The target is an SCP2 domain-containing protein from Thermoanaerobaculum, possibly a single domain of it.

Target sequence: MELAKLFSQEGGEALRAAINAQERWQKEAAGWTAALGLVVEQSAGSQALLVKLENGTCQEVRPVAEAELEHADFVLRGSESLWRGILSGQVDPVGAVFMGKLKVARGNVMALSARTGAARLLLETAKGVLEGLA

Starting minibinder sequence: SEEERRAAAKELKAAIAEFKRMLAKQKEPELIAPLRLIIEFNEKNQGQPIEALIPVKNFREFYREGEEDVAKRKARRAAQ

Every complex described here is a computed model, and every binding outcome is a prediction drawn from those models rather than a measurement.

Round 1 makes the swap E65Q in the binder's third helix. The starting design, which serves as the template, has no reliable placement on the target, so Glu65 has no contacts to report. Predicted binding is weaker. The variant is also unplaced, leaving no interface to explain why trading a negative charge for a neutral amide costs anything.

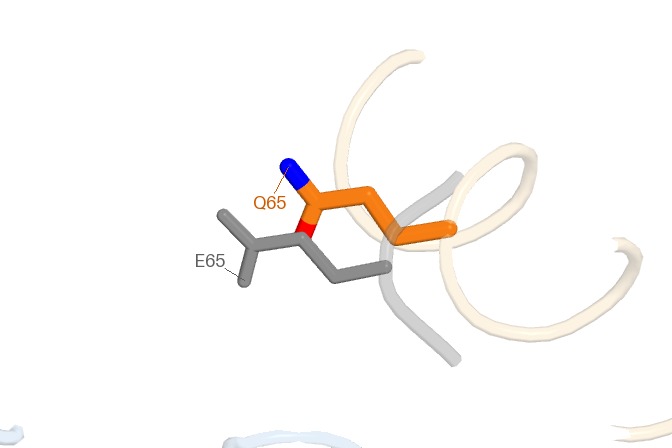
Close-up of E65Q with the old side chain in gray and the new one in orange; target residues, blue in these views, are too distant to be drawn here. The close-ups each come from a single predicted structure, whose polar contacts are dashed; the discussion ignores those that don't recur across predictions.

Round 2 tries F59W, enlarging an aromatic residue on the same helix that has no established partner. The swap is expected to reduce affinity. Trp59 brings no dependable pose, so any role for its extra bulk is a guess.

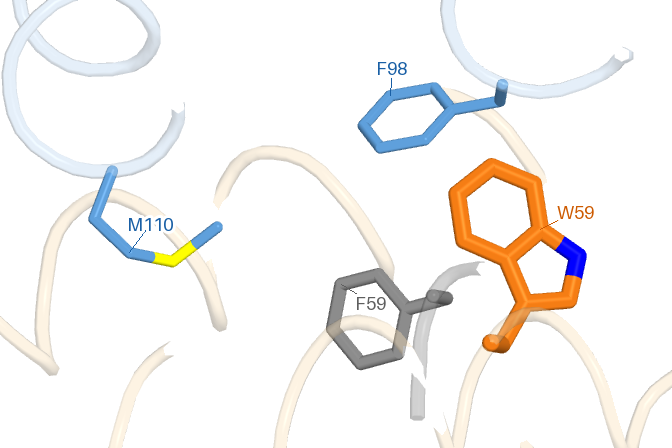
Close-up of F59W with target Phe98 and Met110.

In round 3, D69H replaces a short acid farther along the third helix, again without known contacts, with an imidazole ring. Predicted binding weakens. The binder's position remains uncertain, and the cause cannot be traced.

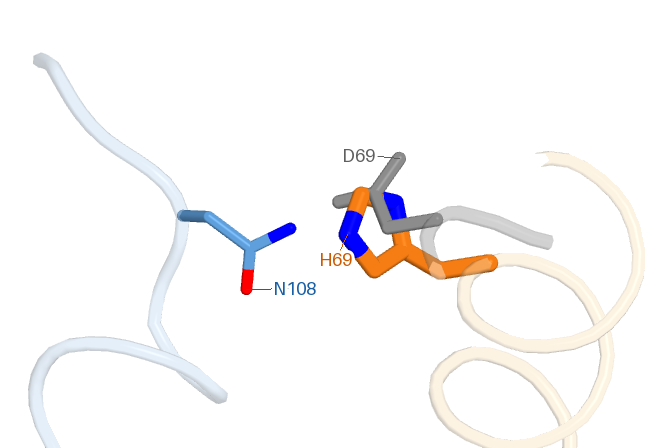
Close-up of D69H with target Asn108.

Round 4 moves to the second helix with L37F, where Leu37 likewise has no assigned contacts. The model predicts weaker binding. Phenylalanine keeps the position hydrophobic while making it larger and flatter, but the variant finds no trustworthy pose in which to judge the fit.

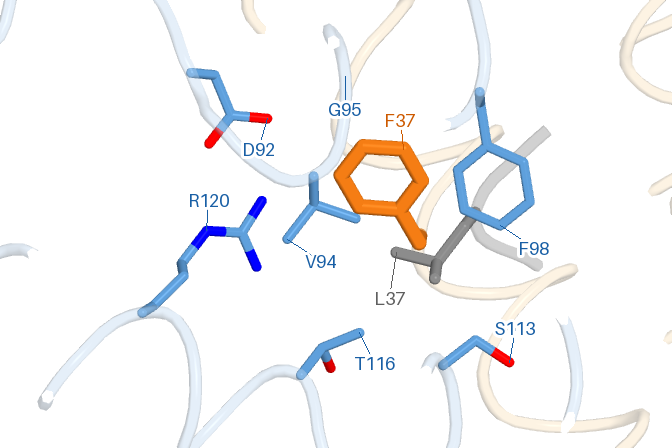
Close-up of L37F with target residues including Val94, Gly95, Phe98, Ser113 and Thr116.

Round 5 tests E30Y, putting an aromatic ring in place of a second-helix glutamate whose partners are undefined. Predicted binding is essentially unchanged. Tyr30 does not settle the binder onto the target, and the template stays as it is.

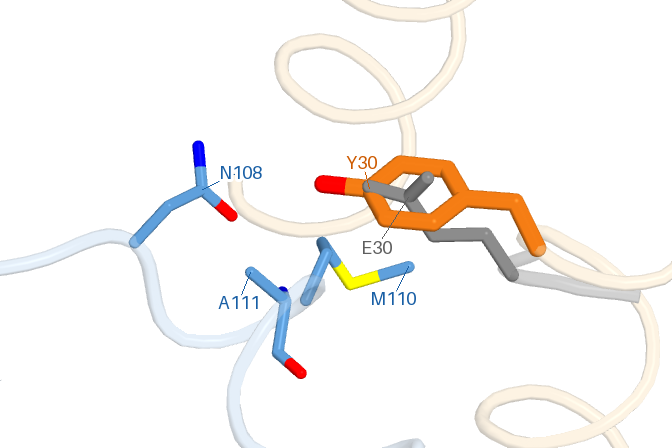
Close-up of E30Y with target Asn108, Met110 and Ala111.

Round 6 gives the same Glu30 a small, branched polar replacement, E30T. Expected affinity again holds about level, with no clear pose, and the swap is dropped. Two very different substitutes make little difference, which suggests that this position is not what limits the starting design.

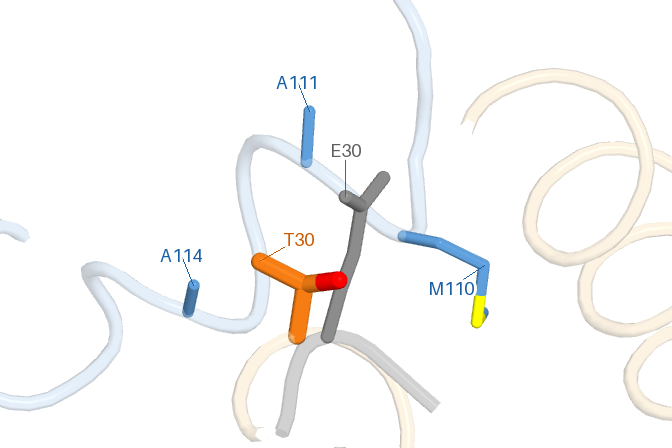
Close-up of E30T with target Met110, Ala111 and Ala114.

Round 7 adds a hydroxyl to a third-helix ring with F62Y; Phe62 has no defined contacts in the template. Predicted binding is stronger, and the binder now takes a credible position on the target. Tyr62 forms a hydrogen bond to the backbone of target Val97 and packs against Val97, Val109 and Met110. The ring suits these nonpolar neighbors, while the hydroxyl probably fixes its position, since a hydrogen bond is more directional than hydrophobic contact. This variant becomes the template.

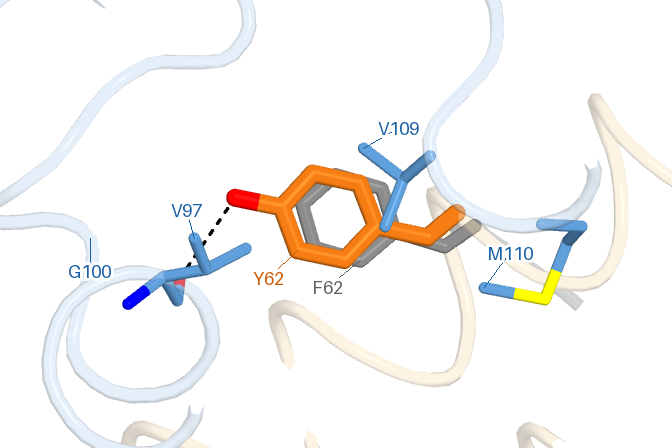
Close-up of F62Y with target Val97, Gly100, Val109 and Met110.

Round 8 makes N58I, one helical turn from Tyr62. In the template, Asn58 hydrogen-bonds to the backbone of target Phe98. Predicted binding is far weaker, and the model can no longer place the binder reliably. An isoleucine side chain cannot form that bond, so the likely cost is a lost polar anchor, with a target backbone group left facing hydrocarbon.

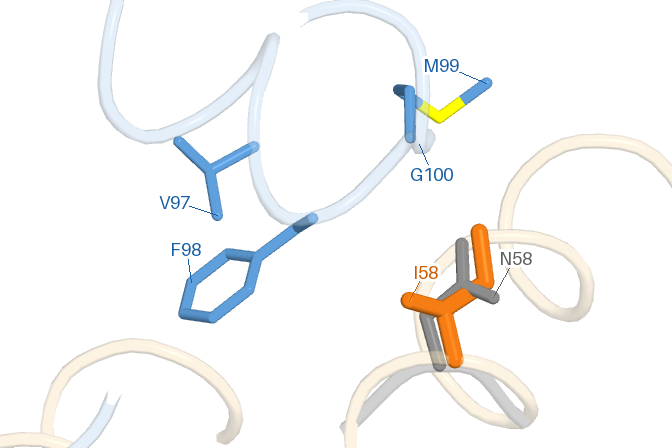
Close-up of N58I, laid onto the template's pose, with target Val97, Phe98, Met99 and Gly100.

Round 9 changes the next residue with F59D. Phe59 rests against target Phe98 and Met110. The swap is expected to reduce affinity sharply, and the pose dissolves. Aspartate removes the ring and offers two hydrophobic residues a charge that is costly to bury. Because tryptophan also fared worse in round 2, albeit in an unplaced design, the position seems to need the right size as well as nonpolar character.

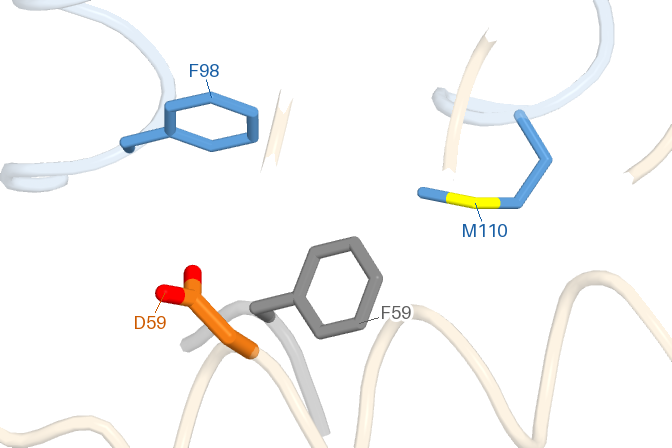
Close-up of F59D, laid onto the template's pose, with target Phe98 and Met110.

Round 10 tries P55A in the third helix, where Pro55 touches target Phe98 and Met99. Predicted binding is much stronger. Ala55 keeps the Phe98 contact and gives up Met99, while binder Leu37 on the neighboring helix newly reaches target Val94. The smaller side chain may let both helices seat more closely, and alanine also restores a backbone NH that could steady the helix. The swap joins F62Y in the template.

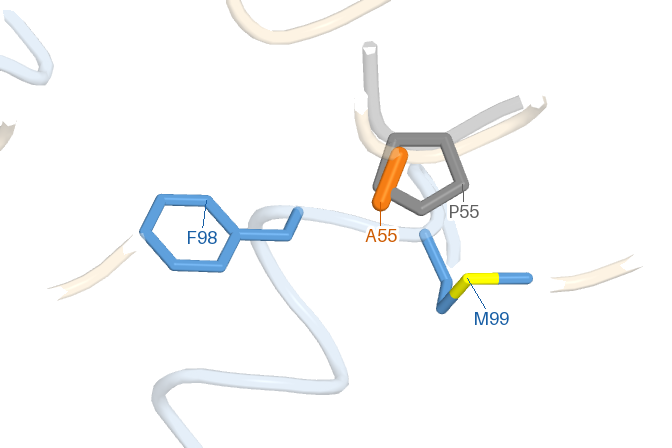
Close-up of P55A with target Phe98 and Met99.

In round 11, I54Y alters the adjacent Ile54, which lies against target Met99. Expected affinity falls. Tyr54 still meets Met99, and binder Leu37 picks up target Ser113, so the contacts alone do not explain the decline. A compact aliphatic group may simply fit the methionine better than a long ring with a polar tip.

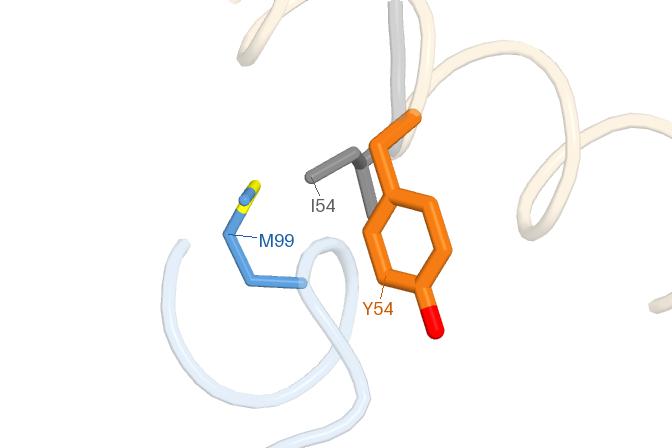
Close-up of I54Y with target Met99.

Round 12 returns to position 55 with A55V; the template's alanine touches target Phe98. Predicted binding drops steeply, and no dependable pose survives. Valine adds just two methyl groups, but it branches next to the backbone and is less favorable in a helix. With alanine ahead of both proline and valine, this spot appears to want a small, helix-friendly residue.

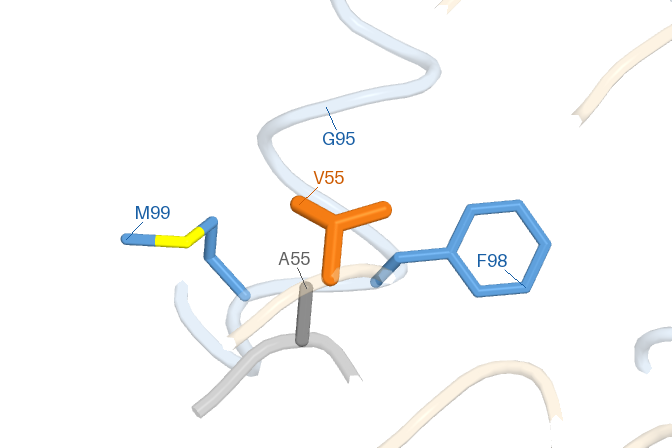
Close-up of A55V with target Gly95, Phe98 and Met99.

Round 13 makes I38N in the second helix, where Ile38 is another partner of target Phe98. The swap is expected to reduce affinity. Asn38 remains against the ring, but binder Leu37 loses its contact with target Val94. A polar amide is probably a poorer cover for an aromatic surface than isoleucine, and the disturbance seems to spread to its neighbor.

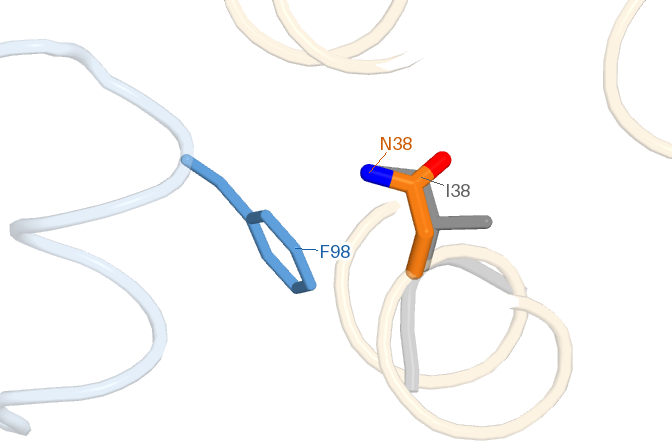
Close-up of I38N with target Phe98.

Round 14 adds a methyl group to the third helix with G66A. Gly66 only grazes target Asn108 and Met110. Predicted binding is far weaker. Ala66 presses on Met110, and binder Leu37 gains target Ser113. However, binder Glu30 loses target Met110 and Ala111, and Tyr62 loses its hydrogen bond to the Val97 backbone. Although alanine usually suits a helix better than glycine, here the methyl likely acts as a wedge that displaces more valuable interactions.

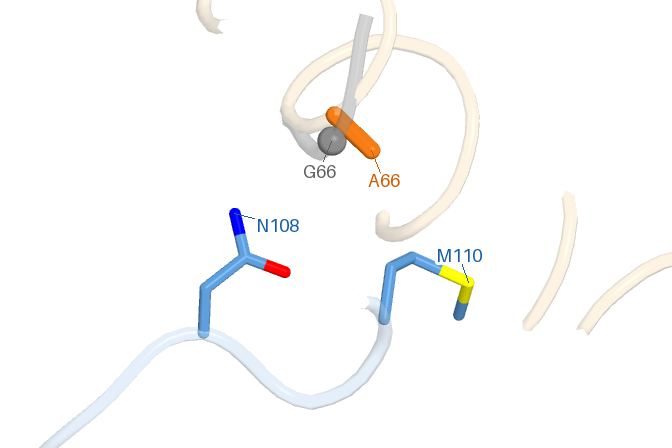
Close-up of G66A with target Asn108 and Met110.

Round 15 revisits L37F, now in a template with a defined interface, where Leu37 contacts target Val94, Phe98 and Thr116. The model predicts a large loss of affinity. Phe37 touches Val94, Gly95 and Phe98 but not Thr116. Binder Phe41 comes off target Phe98, and Tyr62 gains Phe98 while losing both its packing and its hydrogen bond with Val97. The rigid ring appears too large for the space, rearranging contacts on both helices. The result agrees in direction with round 4.

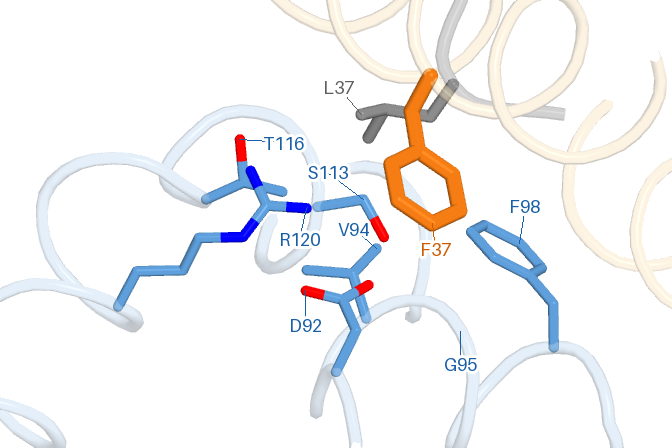
Close-up of L37F with target Asp92, Val94, Gly95, Phe98, Ser113, Thr116 and Arg120.

Round 16 tests E65M, where Glu65 just brushes target Asn108. Predicted binding is weaker. Met65 makes the same marginal contact, so the interface offers no explanation. Both this swap and E65Q remove a negative charge, which hints that the charge is useful, perhaps within the binder itself.

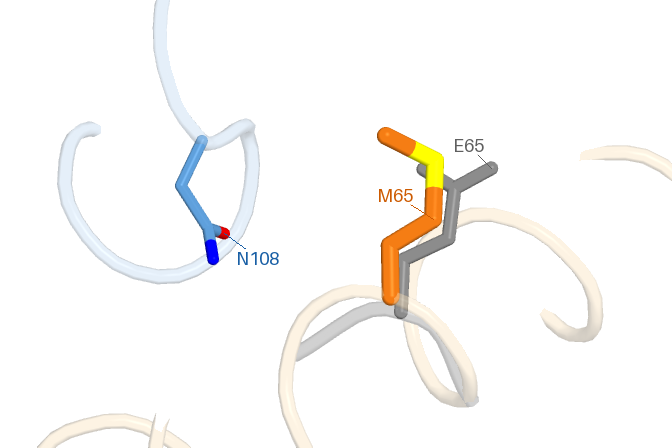
Close-up of E65M with target Asn108.

Round 17 makes P34N in the second helix, where Pro34 sits against target Met110 and Ser113. The swap is expected to reduce affinity greatly. Asn34 stays in contact with Met110 and forms hydrogen bonds to its backbone and to Ser113. Meanwhile, binder Glu30 loses target Ala111 and Leu37 loses Val94. Accommodating the amide probably shifts the helix, and the new hydrogen bonds do not make up for the lost packing.

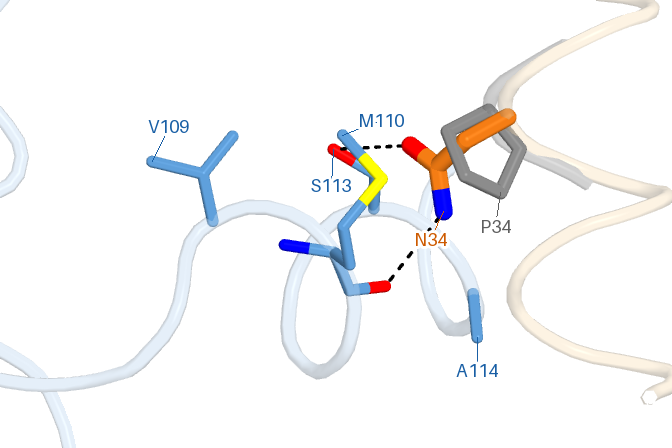
Close-up of P34N with target Val109, Met110, Ser113 and Ala114.

Round 18 removes the side chain at that position with P34G, again starting from a proline in contact with target Met110 and Ser113. Predicted binding is stronger. Gly34 itself only skims target Phe98, Met110 and Ser113, but binder Ala33 and Leu37 now reach Ser113, and Tyr62 adds Phe98. With glycine ahead of proline and asparagine well behind, the likely need is for clearance that lets neighboring residues close in. This swap is carried forward.

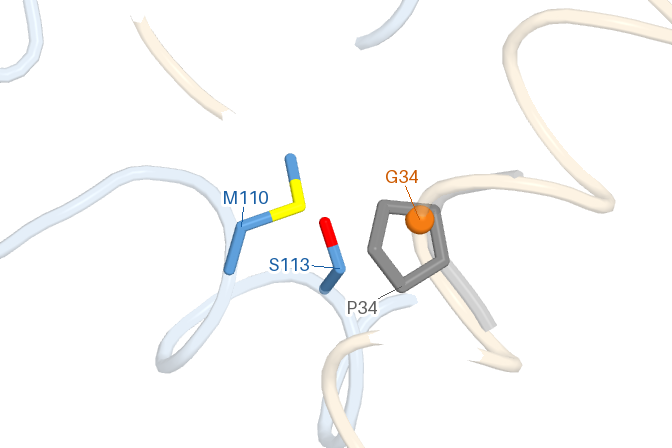
Close-up of P34G with target Met110 and Ser113.

The best design overall combines F62Y, P55A and P34G. It has a confidently modeled interface, and its predicted binding is far stronger than that of the starting design.

Final sequence: SEEERRAAAKELKAAIAEFKRMLAKQKEPELIAGLRLIIEFNEKNQGQPIEALIAVKNFREYYREGEEDVAKRKARRAAQ

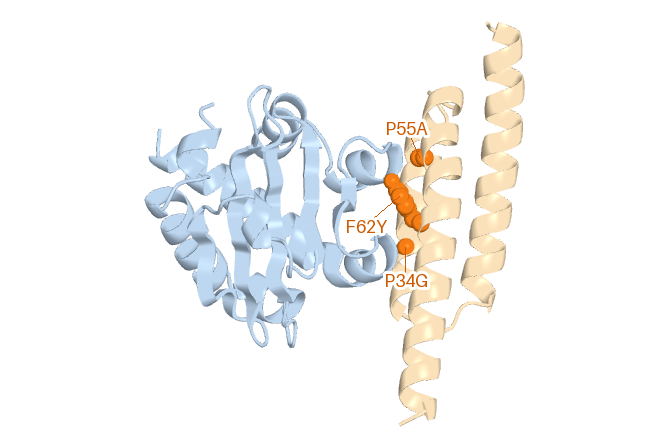
The whole final complex, with the target in pale blue, the binder in pale orange and the side chains that differ from the start as orange spheres.

The predictions favor a binder that lays two helices closely over the target's largely helical, hydrophobic patch around Phe98 and Met110. Target Phe98 is surrounded by binder Leu37, Ile38, Phe41, Ala55, Phe59 and Tyr62. Target Met110 is covered by Glu30, Leu31 and Phe59, and Met99 by Phe41 and Ile54. The preferred side chains are nonpolar and closely sized: leucine at 37, isoleucine at 38 and 54, and phenylalanine at 59. Leu31, Ala33 and Phe41 also take part in the modeled interface but were never varied.

Polar groups are favored where they meet a partner without disturbing this packing. Tyrosine at 62 and asparagine at 58 bond to the target backbone at Val97 and Phe98, respectively. Asp69 bonds to target Asn108 in the final model, although its only substitution was tested before any pose existed. The same caveat applies to the apparent tolerance at position 30. Glutamate is preferred at 65 for reasons the contacts do not reveal.

Where the helices approach the target most tightly, the predictions favor very small residues: glycine at 34 and 66, and alanine at 55. They argue against added bulk at those three positions, larger rings at 37, 54 and 59, polar or charged replacements at 38 and 59, and any new contact that comes at the expense of the backbone hydrogen bonds from Asn58 and Tyr62.